Sequence changes in an antibody Fv designed against glutaredoxin

Target, glutaredoxin: MQPVEIYTQPRCGFCTAALRLLASKGAAVTEHDVSRTPGKRAEMMQRANGRRTTPQIFIGPTHVGGCDDLFALEDAGKLDALLRG

Starting Fv: VH: EVQLLESGGGLVQPGGSLRLSCAASGFTLDRSLMSWVRQAPGKGLEWVSSILGGGGLIYYADSVKGRFTISRDNSKNTLYLQMNSLRAEDTAVYYCARYSAFFFKKRYQDQVWGQGTTVTVSS VL: QAVLTQPASLSASPGASASLTCTLRSGISVGSYYIYWYQQKPGSPPQYLLRYKDDFYKQQGSGVPSRFSGSKDASANAGILLISGLQSEDEADYYCMIAGPEDDVFGGGTKLTVL

Folding the sequences together gives this model.
């Protein structure tokens, strides 16, 4: 399975939903809390083409987008294949 | 109510170009996975291209790579398929489809298909 | 070898059941994919019916009667569309589809005749 990185913040319902879906797939998820570590929000924005909202999700080299994009991939049957690589 | 309306089909010579449009109503394209699917006369369905609204993910069938470009204009809520270097085998009805969407904390798992627009490539 | 294989035609009587198969080529496990199903009547666009991966991951299209259902036959490496209580309006072409990593693939379609 390809590694997953997710940028999150506290009290983010979309972040919780995305993490739950990724966990249900057995994904190896690294979580970056943008509120706890100085510079993490700027890092997220640079990798996410200036997007400022959480979550931001990366599967291997691919920037998926946010929670809505992750669920759209799942509902189109593409998430499992992307996770496998 | 969700609707998709394709337009821009017509008769074109080999090597020519067309731009298809798919006007969407009842939902926002920028939060949706959208696809073009075509059907040659008397044949089955063939997937052409998909675009995921938020992340910029774009996929093309091998048969159209380098010739076709999928795009969207969020201000007009319209999906496009720019078709260049057209060939006789591109003759088909072209359907626009919403494969999935997520907005306002709701999942829209139903696929919605348009009525199609006909492209004929003939010398 | 085609990724998805469907029989070209199938006939069944009104009131009976029809079991439409969508077989994946060897090397691709049916268990790994959502199988999408579509109905198409002559002169009309395809209509989404349902998708099925397993009993926990499935979805029926809005307005699609419950007599349409999806399943899989793992030993045959196939997705199945079951139509029970066949009605004359069920006469149509039926397509299956899977989503790959960078492409989607349709089966060749099955023409269902209700006699």
């Amino acid at each position: 399975m390809q590694p997953v990185e997710i940028y999150t913040q506290p009290r983010c319902g979309f972040c919780t939903a995305a993490l739950r879906l990724l966990a249900s797939k057995g994904a190896a998820v690294t979580e970056h809390d943008v509120s706890r570590t100085p510079g993490k929000r700027a890092e997220m924005m640079q990798r996410a083409n200036g997007r400022r909202t959480t979550p931001q999700i990366f599967i291997g080299p691919t920037h998926v987008g946010g929670c809505d994009d992750l669920f759209a991939l799942e509902d189109a049957g593409k998430l499992d294949a992307l996770l496998r690589g | 109510e969700v609707q998709l309306l394709e337009s821009g089909g017509g008769l074109v010579q080999p090597g020519g170009s067309l731009r298809l449009s798919c006007a969407a109503s009842g939902f926002t394209l920028d939060r949706s996975l959208m696809s073009w699917v075509r059907q040659a006369p008397g044949k089955g369905l063939e997937w052409v291209s998909s675009i995921l609204g938020g992340g910029g993910l774009i996929y093309y069938a091998d048969s159209v790579k380098g010739r076709f470009t999928i795009s969207r204009d969020n201000s007009k809520n319209t999906l496009y398929l720019q078709m260049n270097s057209l060939r006789a085998e591109d003759t088909a009805v072209y359907y626009c489809a919403r494969y999935s969407a997520f907005f306002f904390k709701k999942r829209y798992q139903d696929q919605v298909w348009g009525q199609g627009t006909t492209v004929t490539v003939s010398s | 070898q085609a990724v998805l294989t469907q029989p070209a035609s199938l006939s069944a009587s009104p009131g009976a059941s029809a079991s439409l198969t969508c077989t994946l080529r060897s090397g691709i496990s049916v268990g790994s994919y959502y199988i999408y199903w579509y109905q198409q009547k002559p002169g009309s666009p395809p209509q989404y019916l349902l998708r099925y991966k397993d009993d926990f991951y499935k979805q029926q299209g809005s307005g699609v009667p419950s007599r349409f259902s999806g399943s899989k036959d793992a030993s045959a490496n196939a997705g199945i569309l079951l139509i029970s209580g066949l009605q004359s309006e069920d006469e149509a072409d039926y397509y299956c589809m899977i989503a790959g990593p960078e492409d989607d693939v349709f089966g060749g379609g099955t023409k269902l005749t209700v006699l």

The site is a mostly helical surface toward the target's C-terminus. Acidic D68, D69 and D75 lie among nonpolar F71, A72, L73 and A76, followed by G77, K78, D80 and A81. A strand (T62 to G65) and the loop residue R51 form one edge. Initially, heavy CDR-H2 meets that edge and D69, heavy CDR-H3 covers F71 to D75, and the light chain spans E74 to A81.

Binder residues are marked heavy or light, unmarked residues belong to the target, and numbering is sequential along each chain. All structures and binding effects described here are computed, not measured.

Step 1. Heavy L52→K, in CDR-H2, gives a large predicted loss relative to the starting design. The leucine rests against D69 and L73, whereas the lysine variant cannot be placed reliably on the target. Its contacts are therefore unknown, but a charged side chain may be a poor substitute for nonpolar packing here, even beside an aspartate.

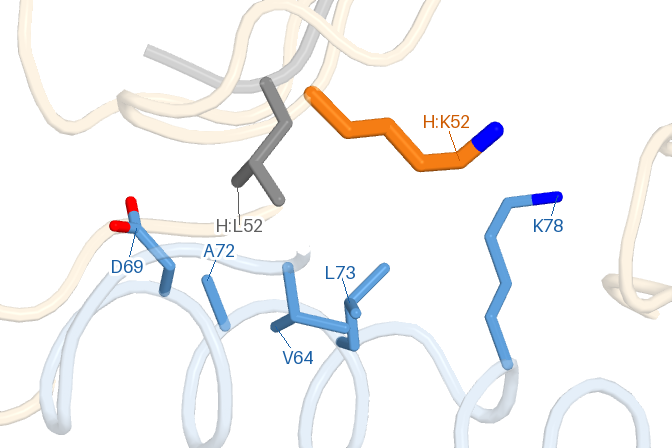
Heavy L52→K, with the old side chain in gray, the new one in orange and target V64, D69, A72, L73 and K78 in blue. The close-ups each come from a single predicted structure, whose polar contacts are dashed; a bond that most other predictions lack is treated as absent in the text.

Step 2. With light D103→S, in CDR-L3, predicted binding is reduced. The aspartate only grazes K78, and the serine makes no lasting contact. Removing a negative charge near that lysine may weaken a longer-range attraction.

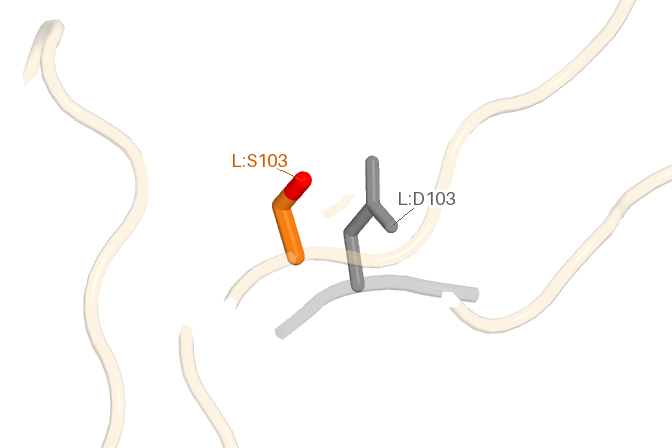
Light D103→S, with no target residue near enough to draw.

Step 3. Heavy G54→H / light A99→N / light D104→E is predicted to be neutral. Heavy H54 lies against R51 but lacks the glycine's backbone hydrogen bonds to R51 and D69. In CDR-L3, light N99 improves on the alanine's marginal contacts by bonding to the A76 backbone and meeting K78, and the light D103 backbone also bonds to K78. Light E104, however, loses the aspartate's salt bridge to that lysine. These effects may cancel, and the starting design remains the current lead.

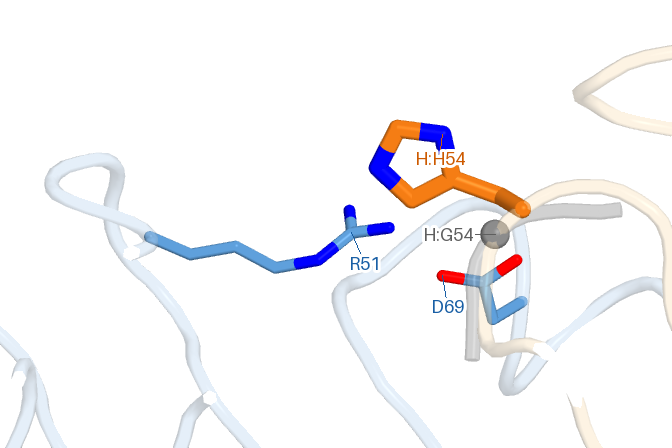
Heavy G54→H with target R51 and D69.

Step 4. Heavy G55→S, in CDR-H2, produces a predicted gain and is carried forward. The glycine sits loosely beside the strand, R51 and D69. The serine hydrogen-bonds to the V64 backbone, while its own backbone bonds to D69. Elsewhere, the light S32 backbone gains a bond to R84, and heavy L57 leaves L73. A small hydroxyl side chain appears well suited to anchoring this loop to the strand.

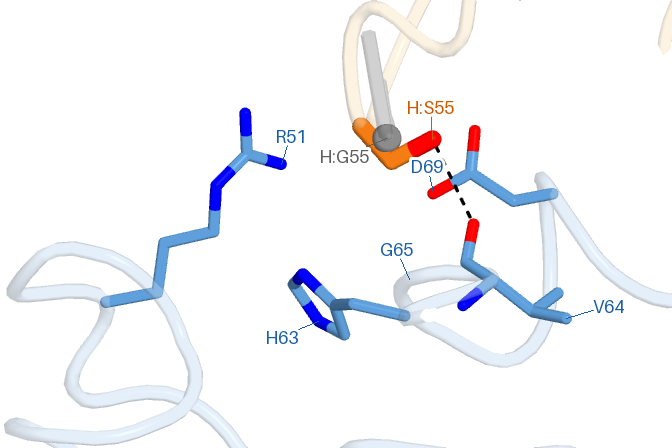
Heavy G55→S with target R51, H63, V64, G65 and D69.

Step 5. Light A99→L is predicted to be deleterious. The leucine packs against A76, which the alanine only brushes, but the binder shifts on the target. Heavy S55 loses its V64 bond, heavy L52 leaves D69, and heavy L33 moves from K78 to A76. Heavy R31 gains a salt bridge to D69 while approaching the similarly charged R51. The rearrangement seems to cost more than the added packing returns.

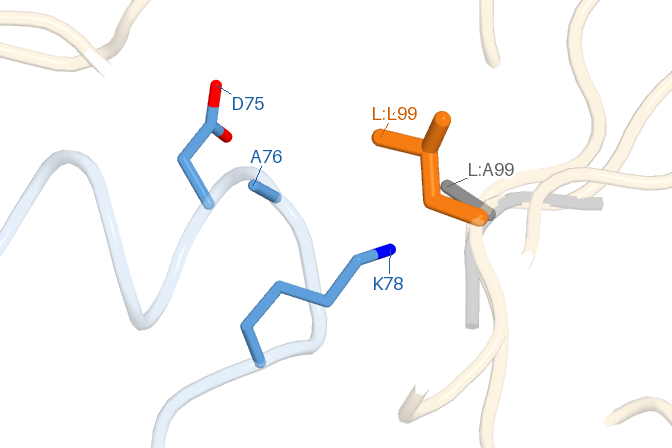
Light A99→L with target D75, A76 and K78, the old binder superimposed on the new pose.

Step 6. Heavy R107→F, in CDR-H3, sharply reduces predicted binding. The arginine lies against F71 and forms a salt bridge with D75. Phenylalanine contacts F71, A72 and D75 but cannot pair with the charge. Heavy S100 also loses its hold on A72, and heavy L33 leaves K78. Extra nonpolar contact apparently does not compensate for the missing polar interactions.

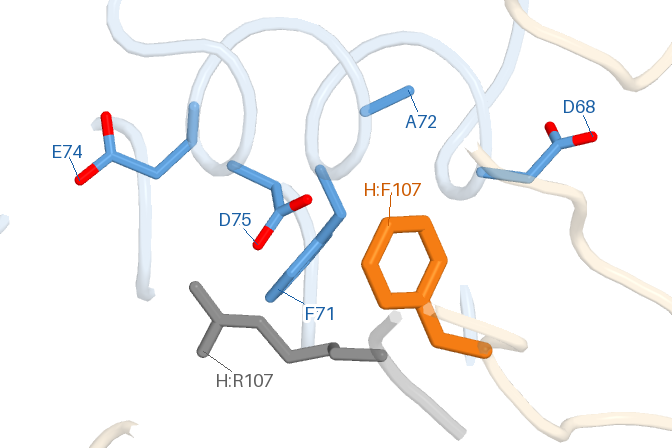
Heavy R107→F with target D68, F71, A72, E74 and D75.

Step 7. Heavy S100→W / heavy F102→E / heavy R107→W results in a large predicted loss. In the current lead, these CDR-H3 residues supply a bond to the A72 backbone, packing against D68 and F71, and a salt bridge to D75. No dependable model of the new complex emerges. Crowding by two tryptophans and repulsion between glutamate and the acidic helix are both plausible, but the changes cannot be separated.

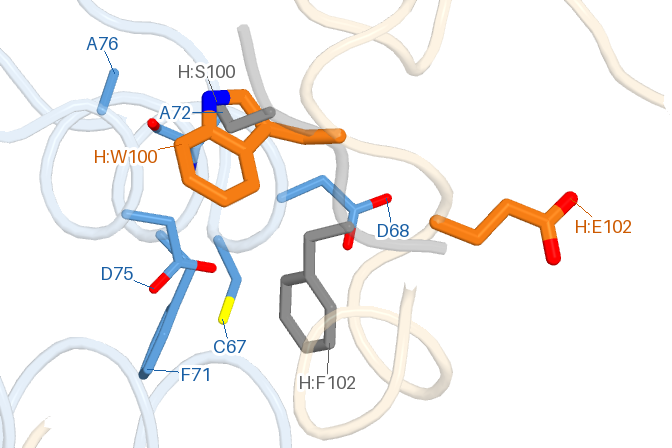
Heavy S100→W / heavy F102→E with target C67, D68, F71, A72, D75 and A76.

Step 8. With heavy S100→P, predicted binding is improved, and the variant becomes the current lead. Proline gives up the serine's bond to A72 and only skims D75 and A76, so its own contacts do not explain the gain. Around it, heavy F102 leaves D68 and F71 and bonds to D75 through its backbone. Heavy F104 takes up F71, which heavy R107 also releases, and heavy Y99 meets K78. By restricting the backbone, proline may favor a better-fitting shape of CDR-H3.

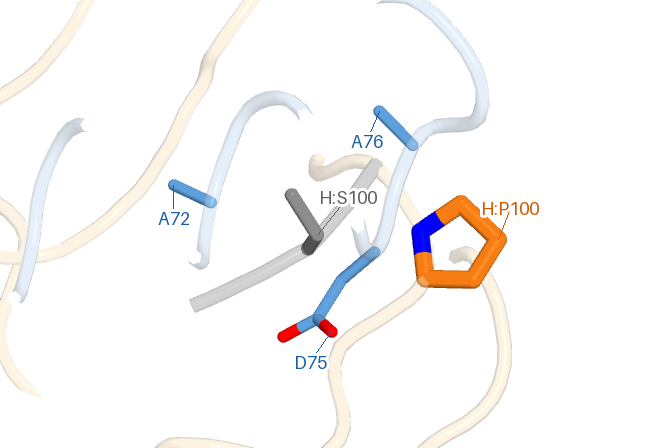
Heavy S100→P with target A72, D75 and A76.

Step 9. Light R51→L, a framework change, leads to a predicted loss. The arginine donates a hydrogen bond to the D75 backbone, which leucine cannot do. Light Y34 gains contacts with E74 and A76, but light D103 loses a backbone bond to K78. The position probably needs a long side chain that can donate hydrogen bonds.

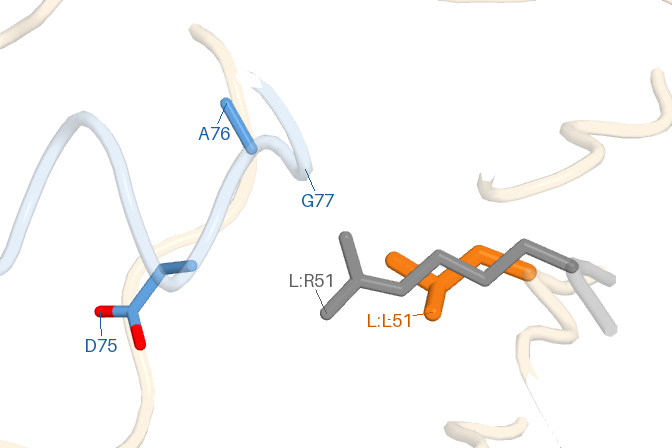
Light R51→L with target D75, A76 and G77.

Step 10. Heavy P100→R is predicted to be strongly deleterious. The proline has little direct contact to lose, and the arginine variant is modelled too uncertainly for contacts to be assigned. Loop shape or limited space may matter more here than a positive charge near D75.

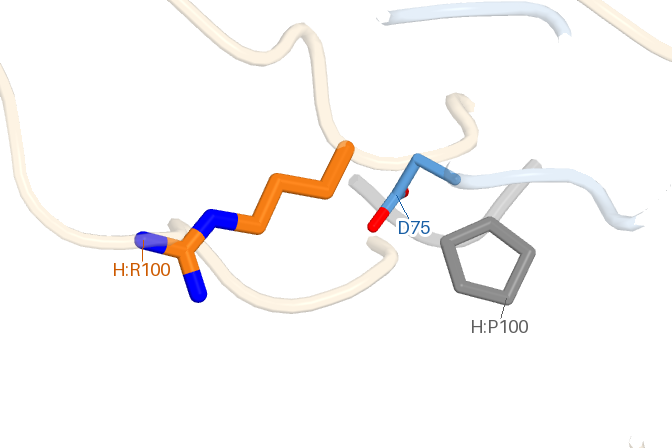
Heavy P100→R with target D75.

Step 11. Heavy L33→Y / heavy G53→K / heavy Y59→V, spanning CDR-H1 and CDR-H2, gives a large predicted loss. Heavy Y33 extends the leucine's K78 contact to L73 and A76. Heavy K53 packs against D69, which the glycine hardly reaches, and forms a salt bridge with D68. Heavy V59 loses the tyrosine's faint contact with T62. Meanwhile, heavy S55 loses its bonds to R51 and V64, suggesting that the combination unseats CDR-H2 despite the added contacts.

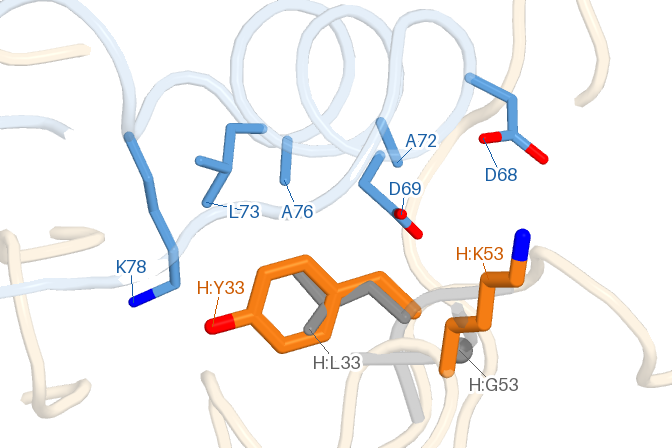
Heavy L33→Y / heavy G53→K with target D68, D69, A72, L73, A76 and K78.

Step 12. Heavy F102→R / light A99→L / light E102→T is predicted to be beneficial, and all three changes are kept. Heavy R102 retains the backbone bond to D75 without the phenylalanine's packing. Light L99 adds A76 to the alanine's K78 contact, and the light T102 backbone bonds to K78, where the glutamate has no stable contact. Heavy Y59 replaces heavy L33 and heavy Y99 against K78, heavy Y108 meets D75, and light R51 bonds to the A76 backbone, although heavy G54 loses its bond to target R51. Light A99→L alone gives a predicted loss in step 5, so its effect may depend on its companions or on heavy P100.

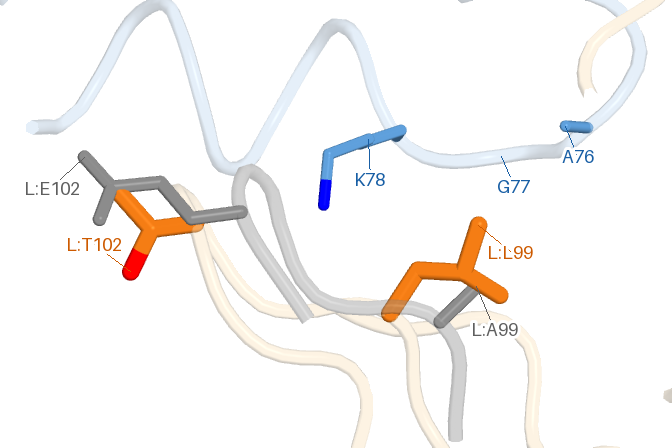
Light A99→L / light E102→T with target A76, G77 and K78.

Step 13. After heavy S55→G / heavy R102→F / heavy F104→R, predicted binding is reduced. Glycine forfeits the serine's bonds to R51, V64 and D69, while heavy F102 regains packing against D75. Heavy R104 trades F71 for contact with F14 and a salt bridge to D68. The contacts newly made by heavy Y108, light R51 and light T102 disappear. Losing the serine probably contributes, given step 4, but it is not isolated here.

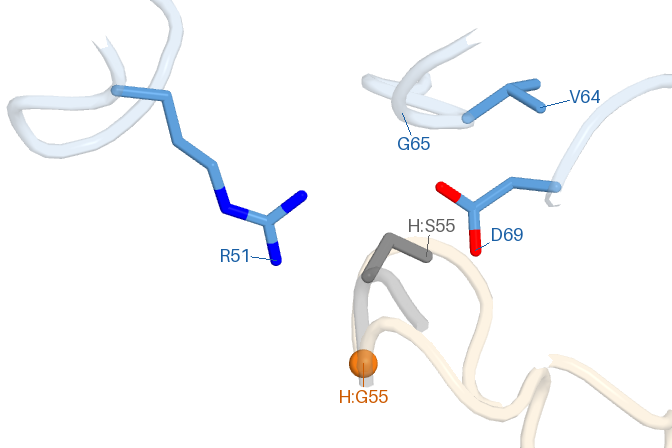
Heavy S55→G with target R51, V64, G65 and D69.

Step 14. Heavy L52→P / heavy F103→L / light S32→V greatly reduces predicted binding. Proline loses the leucine's packing against D69 and L73, and heavy L103 lacks the phenylalanine's backbone bond to D75. Heavy S55 again loses its R51 and V64 bonds. In CDR-L1, light V32 sits more closely than serine against D80, A81 and R84, but this apparently cannot offset the disturbance of two heavy-chain loops.

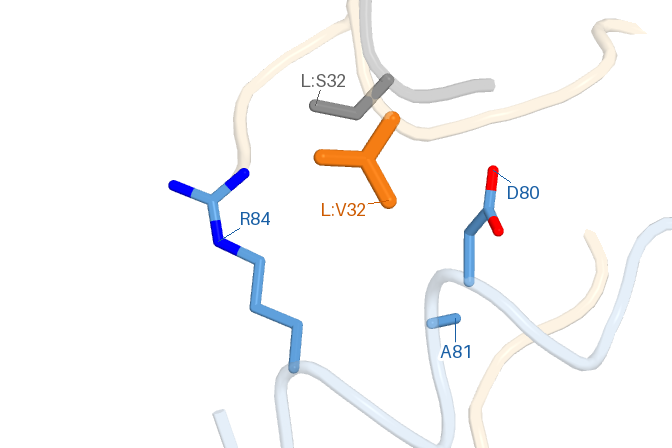
Light S32→V with target D80, A81 and R84.

Step 15. Heavy R102→S / heavy F103→V / heavy Y108→R brings a large predicted loss. All three original residues engage D75, the first two through backbone bonds and the tyrosine by packing. Only a glancing contact from the serine remains, and CDR-H2 also loses contacts with R51, V64 and D69. These side chains may jointly hold the CDR-H3 backbone in position to bond.

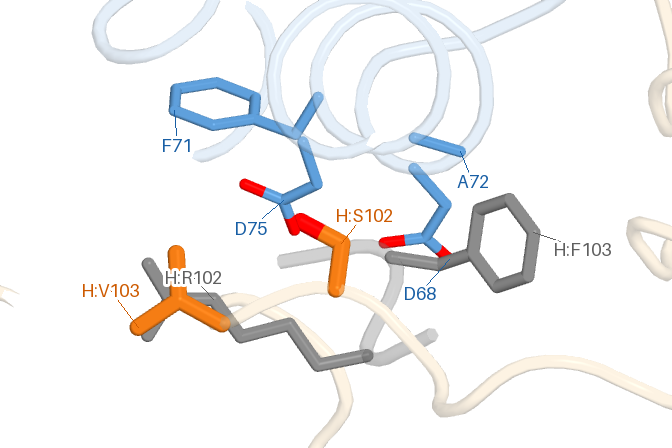
Heavy R102→S / heavy F103→V with target D68, F71, A72 and D75, the old binder superimposed on the new pose.

The best design overall is that of step 12, carrying heavy G55→S / heavy S100→P / heavy F102→R / light A99→L / light E102→T. Its predicted binding is greatly improved over the start, and its interface is modelled with confidence.

Final Fv: VH: EVQLLESGGGLVQPGGSLRLSCAASGFTLDRSLMSWVRQAPGKGLEWVSSILGGSGLIYYADSVKGRFTISRDNSKNTLYLQMNSLRAEDTAVYYCARYPARFFKKRYQDQVWGQGTTVTVSS VL: QAVLTQPASLSASPGASASLTCTLRSGISVGSYYIYWYQQKPGSPPQYLLRYKDDFYKQQGSGVPSRFSGSKDASANAGILLISGLQSEDEADYYCMILGPTDDVFGGGTKLTVL

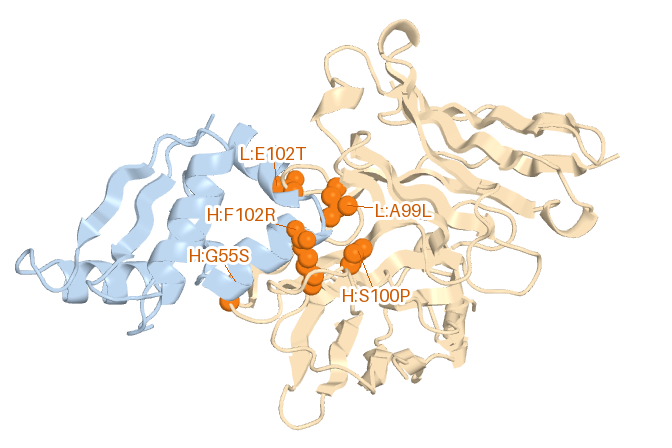
The whole final complex, with the target in pale blue, the binder in pale orange and side chains that differ from the start as orange spheres.

The predictions favor a binder that surrounds D75 to K78 while staying anchored near V64 and D69. The anchor uses a small hydroxyl at heavy 55 and a nonpolar leucine at heavy 52. In CDR-H3, proline is preferred at heavy 100, with the backbones of heavy 102 and 103 bonding to D75 and aromatic rings at heavy 104 and 108 covering F71 and D75. Light R51 supplies a long donor to the D75 and A76 backbones. CDR-L3 holds K78 through leucine packing, backbone bonds and the light D104 salt bridge, with acidic light D103 favored nearby. Salt bridges from heavy R31 to D68 and light K53 to D80 flank the site, though neither binder residue is varied.

The predictions disfavor lysine at heavy 52, arginine at heavy 100, leucine at light 51 and, at least alongside heavy S100, phenylalanine at heavy 107. They also disfavor variants that add packing or salt bridges while losing the bond between heavy S55 and the target strand.